Client: The target is GspL, a type II secretion system protein from Gammaproteobacteria.

Target sequence: MSSILEIFFPLCAADPIHWQRRTPDVEHGIWSDVANEQLQQWLQTDAIRLYIPGEWISVWQVELPDVARKQIPTILPALLEEELNQDIDELHFAPLKIDQQLATVAVIHQQHMRNIAQWLQANGITRATVAPD

Starting minibinder: GERLEEVWERLQALLRLGSEYAGSPDRKAFRKELRSAFRAYKRLYKEDTGKPLMVRPVPYRPSRPDSFRERRRRARRQFRLFFDFDLNQLAQ

In silico complex, binder last:
Amino acid sequence: MSSILEIFFPLCAADPIHWQRRTPDVEHGIWSDVANEQLQQWLQTDAIRLYIPGEWISVWQVELPDVARKQIPTILPALLEEELNQDIDELHFAPLKIDQQLATVAVIHQQHMRNIAQWLQANGITRATVAPD
Amino acid sequence: GERLEEVWERLQALLRLGSEYAGSPDRKAFRKELRSAFRAYKRLYKEDTGKPLMVRPVPYRPSRPDSFRERRRRARRQFRLFFDFDLNQLAQ
Repeated sequence: MSSILEIFFPLCAADPIHWQRRTPDVEHGIWSDVANEQLQQWLQTDAIRLYIPGEWISVWQVELPDVARKQIPTILPALLEEELNQDIDELHFAPLKIDQQLATVAVIHQQHMRNIAQWLQANGITRATVAPD
Repeated sequence: GERLEEVWERLQALLRLGSEYAGSPDRKAFRKELRSAFRAYKRLYKEDTGKPLMVRPVPYRPSRPDSFRERRRRARRQFRLFFDFDLNQLAQ
């Protein structure tokens, strides 16, 4: 329950992916496509945290109209459209916190989300917490 | 022209239909119509209330450490924006 495997994506694709684990001792390394028996065991037992470059996201605070909680993801692209210089059909909107009528939203390009999903799938990781660093 | 209440009713009607368009080829048309309605809503909201509907960036400066050792150290101190990621849900 206390073991966490942290994985760090680089900003530049040519740079290596790093990992870190803090229990019992702090260990770290570079992610390799070659099978690593110890790493594979940790992937089965640890909570997985994936840190992505903070340069990939922007964070917004948005006043919500009086809509049902389940409809908030549907309306966020429309609410943010005029403030963003990117095509909202190419963006992913992640509500991070909703406090009554105020939402804090992370915005990231869909291609980054697809690349993350593909990497996780290729490595047999089915659930991870993703956060910017 | 159209009043705020009329746009709001149109928005509510669109949102009720939204679940019918999930996974549909018409999803792009639905999103385009929803965007158009929200542009009108935001404009009329400002006209009626005197203030724009609030949308503002939150200051967030990404860390760019010189080395992995510094990145590891900073990761413990940064405000962390977490969102759960489930591949089964993302495959949509």

Consultant: All structures and effects on binding here are computed, reflecting a model's assessment of the interface rather than any measurement.

Client: What does L15R/P62D/L81A do to the binder?

Consultant: It is predicted to diminish binding sharply. In the parent sequence, helix 1's Leu15 rests against target Gln71 and Ile75, while loop residues Pro62 and Leu81 meet target Gly54/Glu55 and Leu96, respectively. The candidate cannot be placed reliably, so there are no new contacts to show which substitution is responsible.

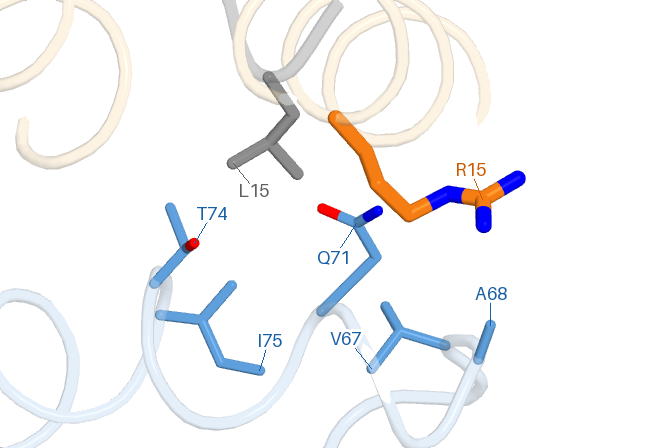
L15R near target Gln71 and Ile75, with the old side chain gray, the new one orange and target residues blue. Only one of the repeated predictions is pictured each time, with dashes for its possible hydrogen bonds; the text goes by what most predictions agree on, which may be fewer bonds.

Client: What about Y60H/L81V/L87I, all in loops?

Consultant: Predicted binding is essentially unchanged. His60 hydrogen-bonds to the target's Gly54 backbone but gives up tyrosine's contacts with Val59 and Pro132. Val81 moves from target Leu96 to Thr129, and Ile87 loses target Ala117 and Leu120. Binder Phe79 gains contacts, perhaps compensating. The parent sequence stays.

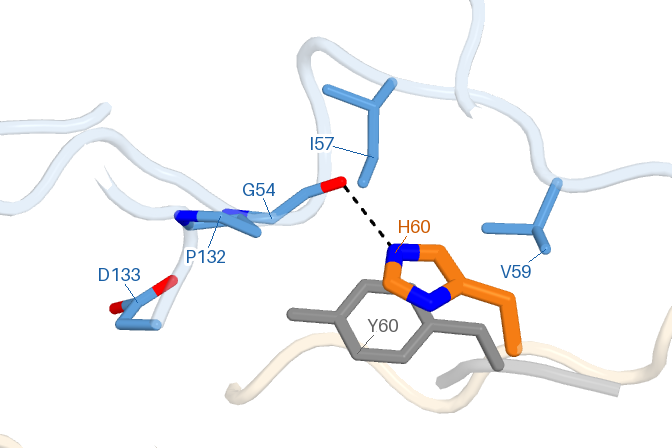
Y60H with target Gly54, Ile57, Val59 and Pro132.

Client: And G18D, in helix 1?

Consultant: Predicted binding is stronger. Glycine has no stable contact, whereas aspartate reaches target Thr74 and hydrogen-bonds to it. That polar partnership probably helps, and replacing glycine may also steady the helix. G18D joins the parent sequence.

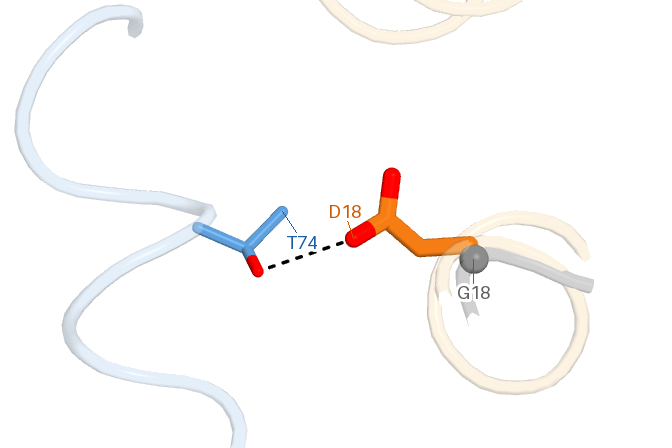
G18D beside target Thr74.

Client: How does L81W fare?

Consultant: The model sees no real difference. Tryptophan lies against target Leu96 just as leucine does, so the larger side chain appears to fit without finding a new partner. Leu81 stays.

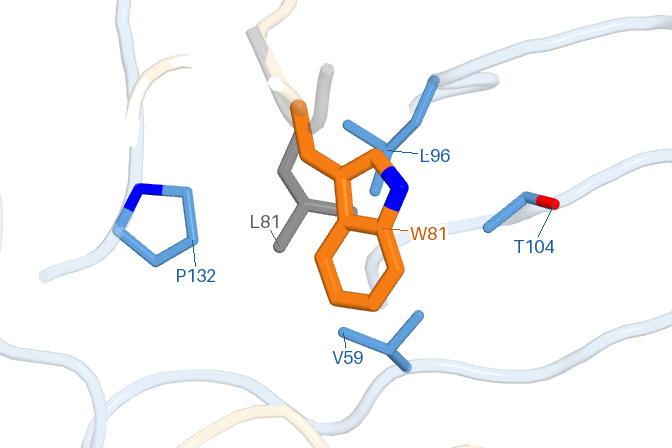
L81W with target Val59, Leu96 and Pro132.

Client: What happens with L15I?

Consultant: Predicted binding holds steady. Isoleucine keeps the contacts with target Gln71 and Ile75, suggesting that either hydrocarbon shape suits this spot. The parent sequence keeps leucine.

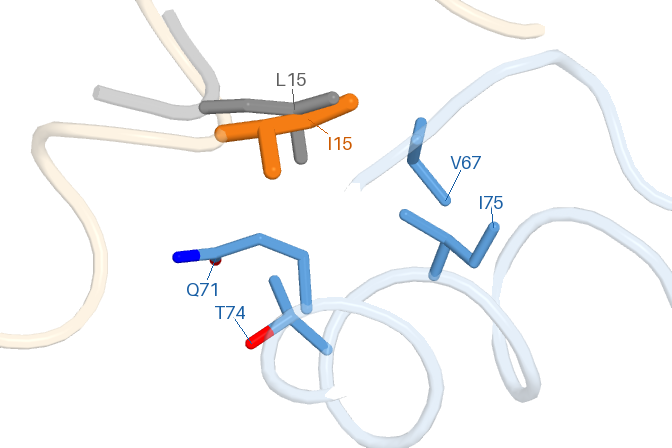
L15I near target Gln71 and Ile75.

Client: And L81Y?

Consultant: This leaves predicted binding about where it was. Tyrosine also meets target Leu96, with no hydrogen bond to the target from its hydroxyl. It is not carried forward.

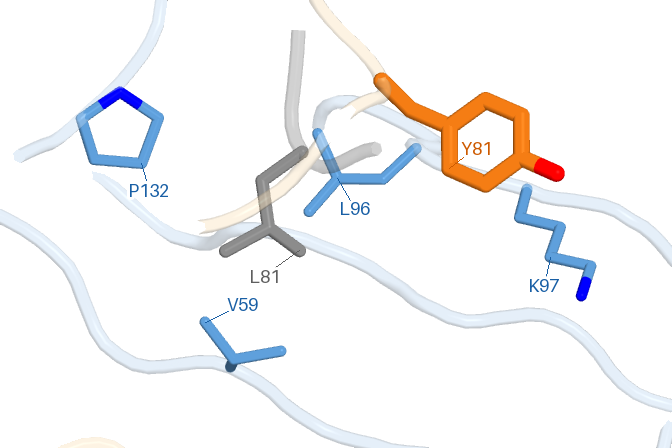
L81Y with target Leu96, Lys97 and Pro132.

Client: What comes of P62L/L90F?

Consultant: The candidate is about as likely to bind as its parent, by the model. Leu62 only grazes target Gly54 and Glu55, where proline sits snugly. Loop residue 90 exchanges target Ala117 for His92, Met113 and Arg114. A loss and a gain may cancel, and neither substitution is kept.

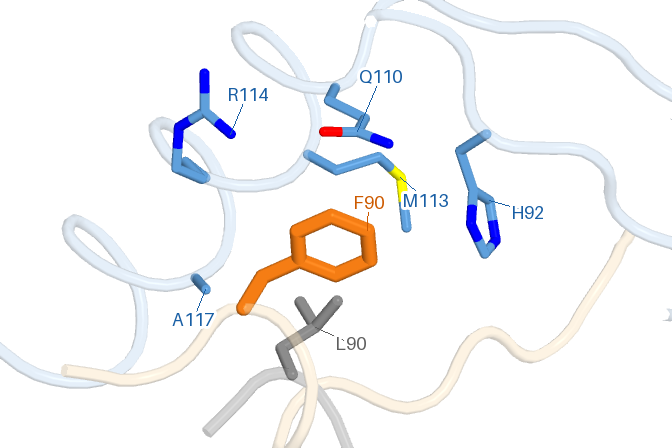
L90F among target His92, Met113, Arg114 and Ala117.

Client: What about R35I/F82Y/L87V?

Consultant: This is predicted to boost binding. In helix 2, Ile35 gives up arginine's salt bridges to target Glu81 and Asp89 but fits against Ala78, Glu81 and Ile88, while binder Arg31 pairs with Asp89. Loop residue Tyr82 retains target Thr129 and Ala131, losing Arg49 and Tyr51. Val87 adds target Leu120 and a backbone hydrogen bond with Thr126. Compact nonpolar side chains may suit these helical surfaces, though the credit cannot be divided. All three enter the parent sequence.

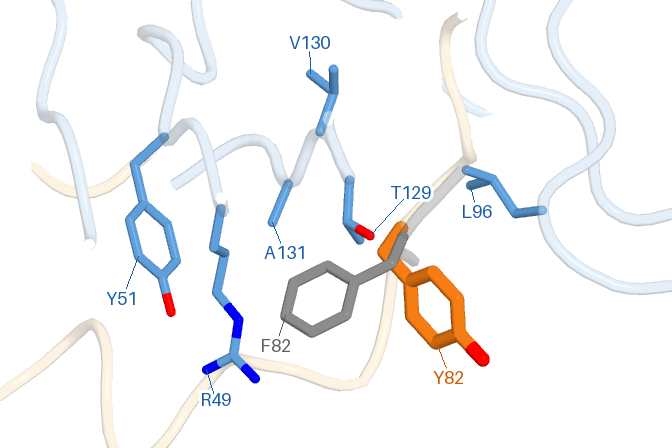
F82Y near target Arg49, Tyr51, Thr129 and Ala131.

Client: How does I35M/M54L/L81I compare?

Consultant: Predicted binding is reduced. Met35 and Ile81 keep their predecessors' partners. Loop residue Leu54 preserves the backbone hydrogen bonds to target Glu63 but loses methionine's contact with Gln61, and binder Lys42 lets go of the target's Leu79 backbone. Either loss could contribute. The parent sequence stands.

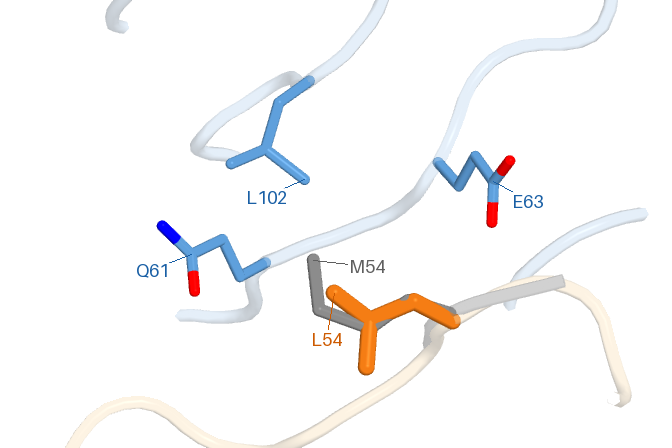
M54L with target Gln61, Glu63 and Leu102.

Client: And Q12Y/M54Y/R76W?

Consultant: The model makes this candidate less likely to bind. Helix 1's Tyr12 gains a hydrogen bond to the target's Asp66 backbone, and Tyr54 adds target Leu102. In helix 3, Trp76 replaces an arginine close to the like-charged target Arg22 and meets Tyr51 and Pro132. These apparent gains don't explain the result, although binder Val87 does lose its backbone bond to target Thr126. Nothing is kept.

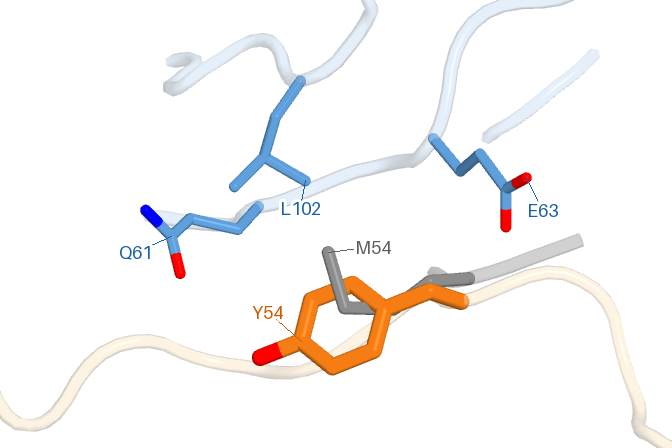
M54Y beside target Gln61, Glu63 and Leu102.

Client: What does R39N/F79E/L81I do?

Consultant: Predicted binding is weaker. Asn39 in helix 2, being uncharged, cannot keep arginine's salt bridge to target Glu81. Loop residue Glu79 abandons phenylalanine's contacts with target Arg49, Tyr51, Thr129 and Ala131, while Ile81 still touches target Leu96. The lost charge pair is one plausible cause, but it isn't isolated. The parent sequence stays.

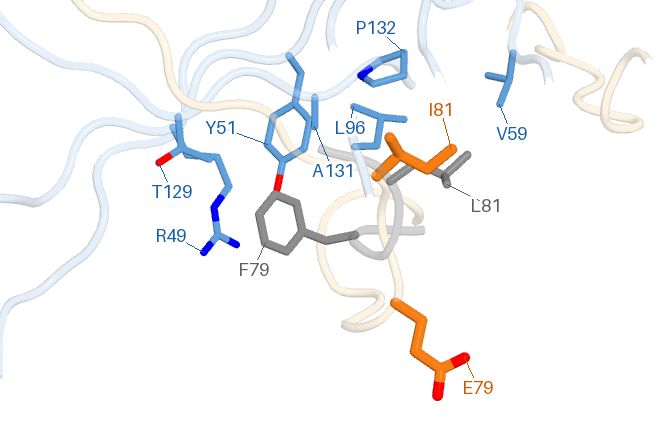
L81I and F79E with target Arg49, Tyr51, Leu96, Thr129 and Ala131.

Client: What about Y41M/A75M/F79W?

Consultant: The substitutions are predicted to diminish binding. Met41 in helix 2 only brushes target Pro65, which tyrosine's ring rests against. Met75 in helix 3 keeps target Phe8 and Tyr51 and adds Asp133, but Trp79 hardly reaches Tyr51. The bulkier pair may fit poorly together, or the Tyr41 ring may be missed. None is adopted.

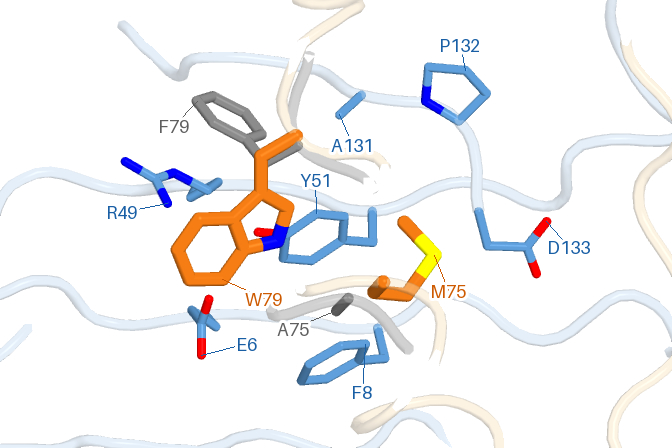
F79W and A75M near target Phe8, Tyr51 and Asp133.

Client: And I35M/F79K/L90M?

Consultant: Predicted binding is effectively unchanged. Met35 retains isoleucine's partners, Met90 keeps target Met113 but not Arg114, and Lys79 has no lasting contact. Phe79 thus looks less important than its contacts suggest. Binder Lys42 again loses its bond to the target's Leu79 backbone, so that bond seems dispensable too. The parent sequence remains.

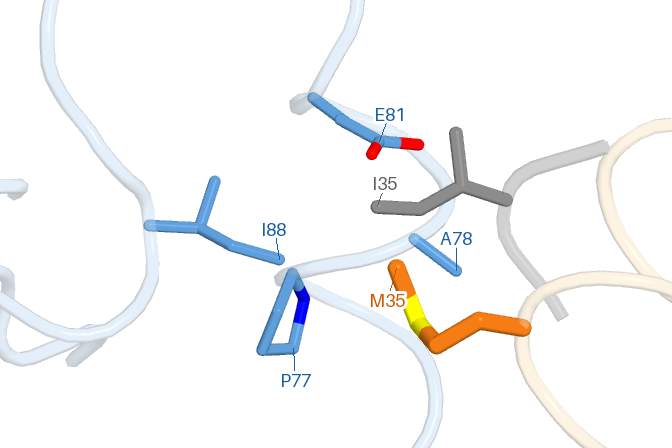
I35M with target Ala78, Glu81 and Ile88.

Client: How does R56K/F68L/F79D turn out?

Consultant: There is no clear change in predicted binding. Lys56, in strand 1, preserves the backbone pairing with target Gln61. Leu68 in helix 3 keeps target His18 but loses Phe8 and His28, and Asp79 finds no steady partner. Binder Arg80 may compensate by meeting target Tyr51 and Pro132 and forming a salt bridge with Asp133. The candidate is set aside.

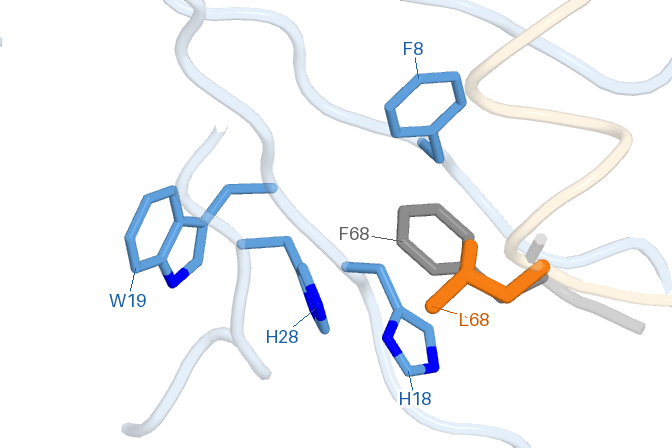
F68L near target Phe8, His18 and His28.

Client: What is the effect of K42R/F83Y?

Consultant: Predicted binding is much weaker. Arg42 in helix 2 adds a salt bridge to target Glu83, alongside Glu82, and loses the Leu79 backbone bond. In strand 2, Phe83 nestles among target Ala94, Leu96, Ile108, Met113 and Val130. Tyr83 touches only Leu96 and Lys97 and loses the backbone pairing with Val130. This nonpolar pocket probably rejects the hydroxyl, though K42R may contribute. Both are dropped.

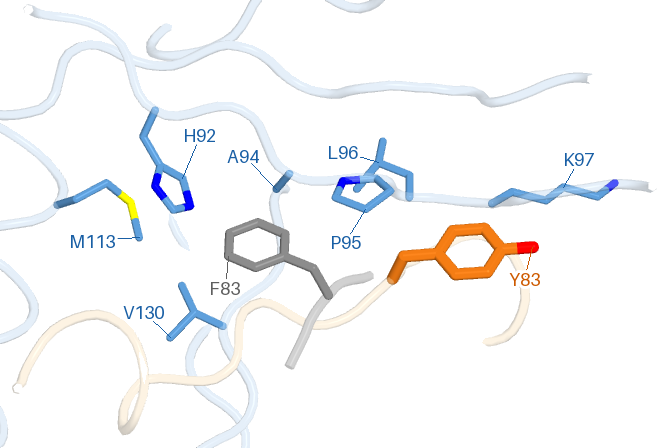
F83Y with target Ala94, Leu96, Lys97, Met113 and Val130.

Client: And V58I/L90I?

Consultant: Predicted binding is improved. Ile58, just after strand 1, keeps valine's backbone bond with target Val59 and its contacts with Val59, Trp60 and Gln61. Ile90 adds Ala117 to Met113 and Arg114 on a target helix. Closer nonpolar packing at either position could explain the gain. Both join the parent sequence.

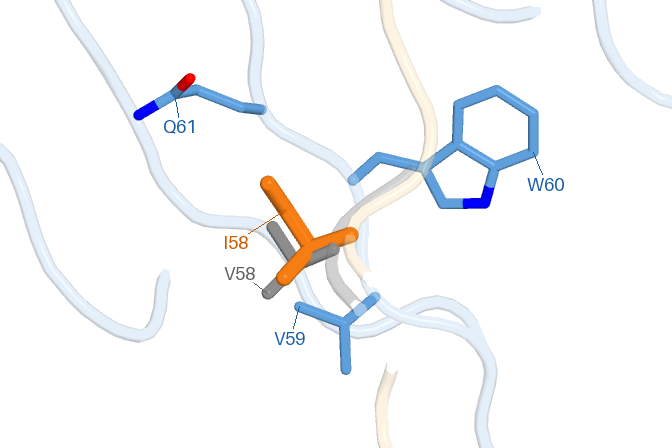
V58I against target Val59, Trp60 and Gln61.

Client: What happens with L15Q?

Consultant: By the model, it is far less likely to bind. Glutamine keeps target Gln71 but loses Ile75. The binder's Arg31 salt bridge to target Asp89 and its Tyr45 hydrogen bond to target Glu63 also disappear. Since isoleucine is tolerated here, nonpolar contact with Ile75 probably helps seat the binder's helices. Leu15 stays.

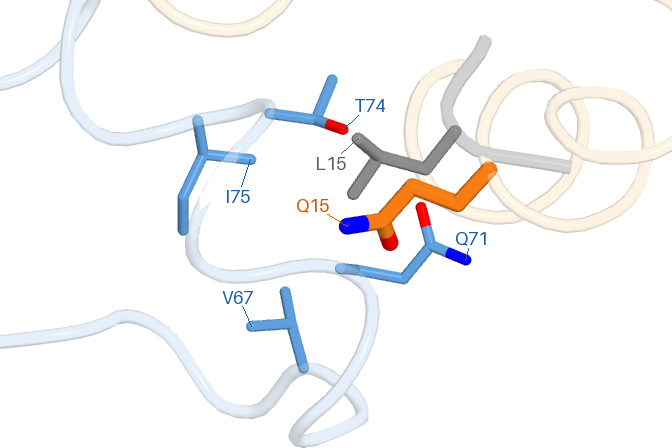
L15Q beside target Gln71 and Ile75.

Client: What about I35R/P57H/D86S?

Consultant: Predicted binding comes out weaker. Arg35 regains its salt bridges to target Glu81 and Asp89, but binder Arg31 loses its own to Asp89, so the arginines may compete. His57 in strand 1 touches target Trp60 as proline does. Ser86 in strand 2 forfeits aspartate's salt bridge to target Arg127. No single cause is isolated, and the parent sequence stands.

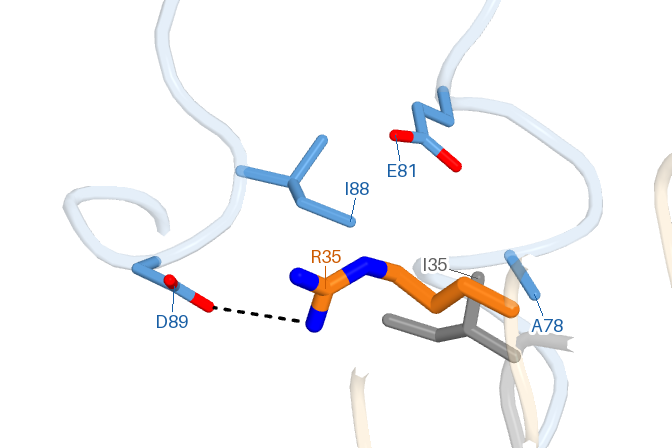
I35R with target Ala78, Glu81, Ile88 and Asp89.

Client: And F68P?

Consultant: It is predicted to diminish binding. Phenylalanine lies against target Phe8 and His18, while proline merely skims Gln20 and His28. Binder Tyr60 also loses its hold on target Val59 and the Pro132 backbone. Leucine was tolerated here alongside other substitutions, so the problem may be proline's short reach or its distortion of helix 3. Phe68 stays.

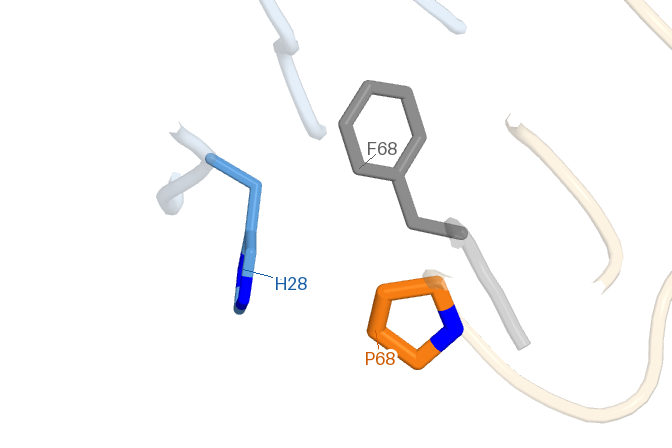
F68P near target His28, with the old binder overlaid on the new pose.

Client: Which design is best overall?

Consultant: The one carrying G18D/R35I/V58I/F82Y/L87V/L90I. Its predicted binding is much stronger than the starting design's, and its interface is modelled with confidence.

Final sequence: GERLEEVWERLQALLRLDSEYAGSPDRKAFRKELISAFRAYKRLYKEDTGKPLMVRPIPYRPSRPDSFRERRRRARRQFRLYFDFDVNQIAQ

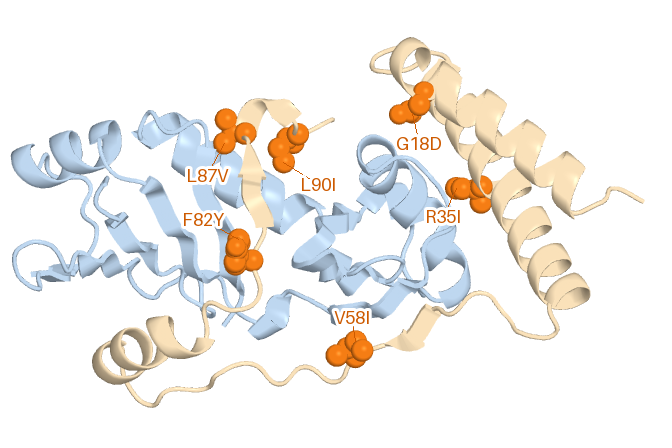
The final complex, with the target pale blue, the binder pale orange and side chains that differ from the start as orange spheres.

Client: What does this target want from a binder?

Consultant: The predictions favor nonpolar anchors supported by backbone pairing. Binder position 15 needs a side chain like leucine or isoleucine against target Ile75, with Phe38 and Ile35 covering the neighboring Ala78. Phe83 fills the pocket around target Leu96, Met113 and Val130, with Phe85 alongside. Binder residues 54 to 58 pair with the target stretch from Val59 to Glu63, and residues 83 to 87 with Thr126 to Val130. Branched nonpolar residues at 58, 87 and 90 feature in the favored candidates, though none was changed alone.

Among polar contacts, binder Asp18 with target Thr74 has the clearest support. The salt bridges from binder Arg39 to target Glu81 and from binder Asp86 to target Arg127 also look worth keeping. Binder position 81 accepts large aromatics without benefit, and 79 can tolerate a charge.

The predictions argue against glutamine at 15 and proline at 68 and, less directly, against arginine at 15, tyrosine at 83 and replacing Met54. Extra contacts or salt bridges alone do not ensure stronger predicted binding.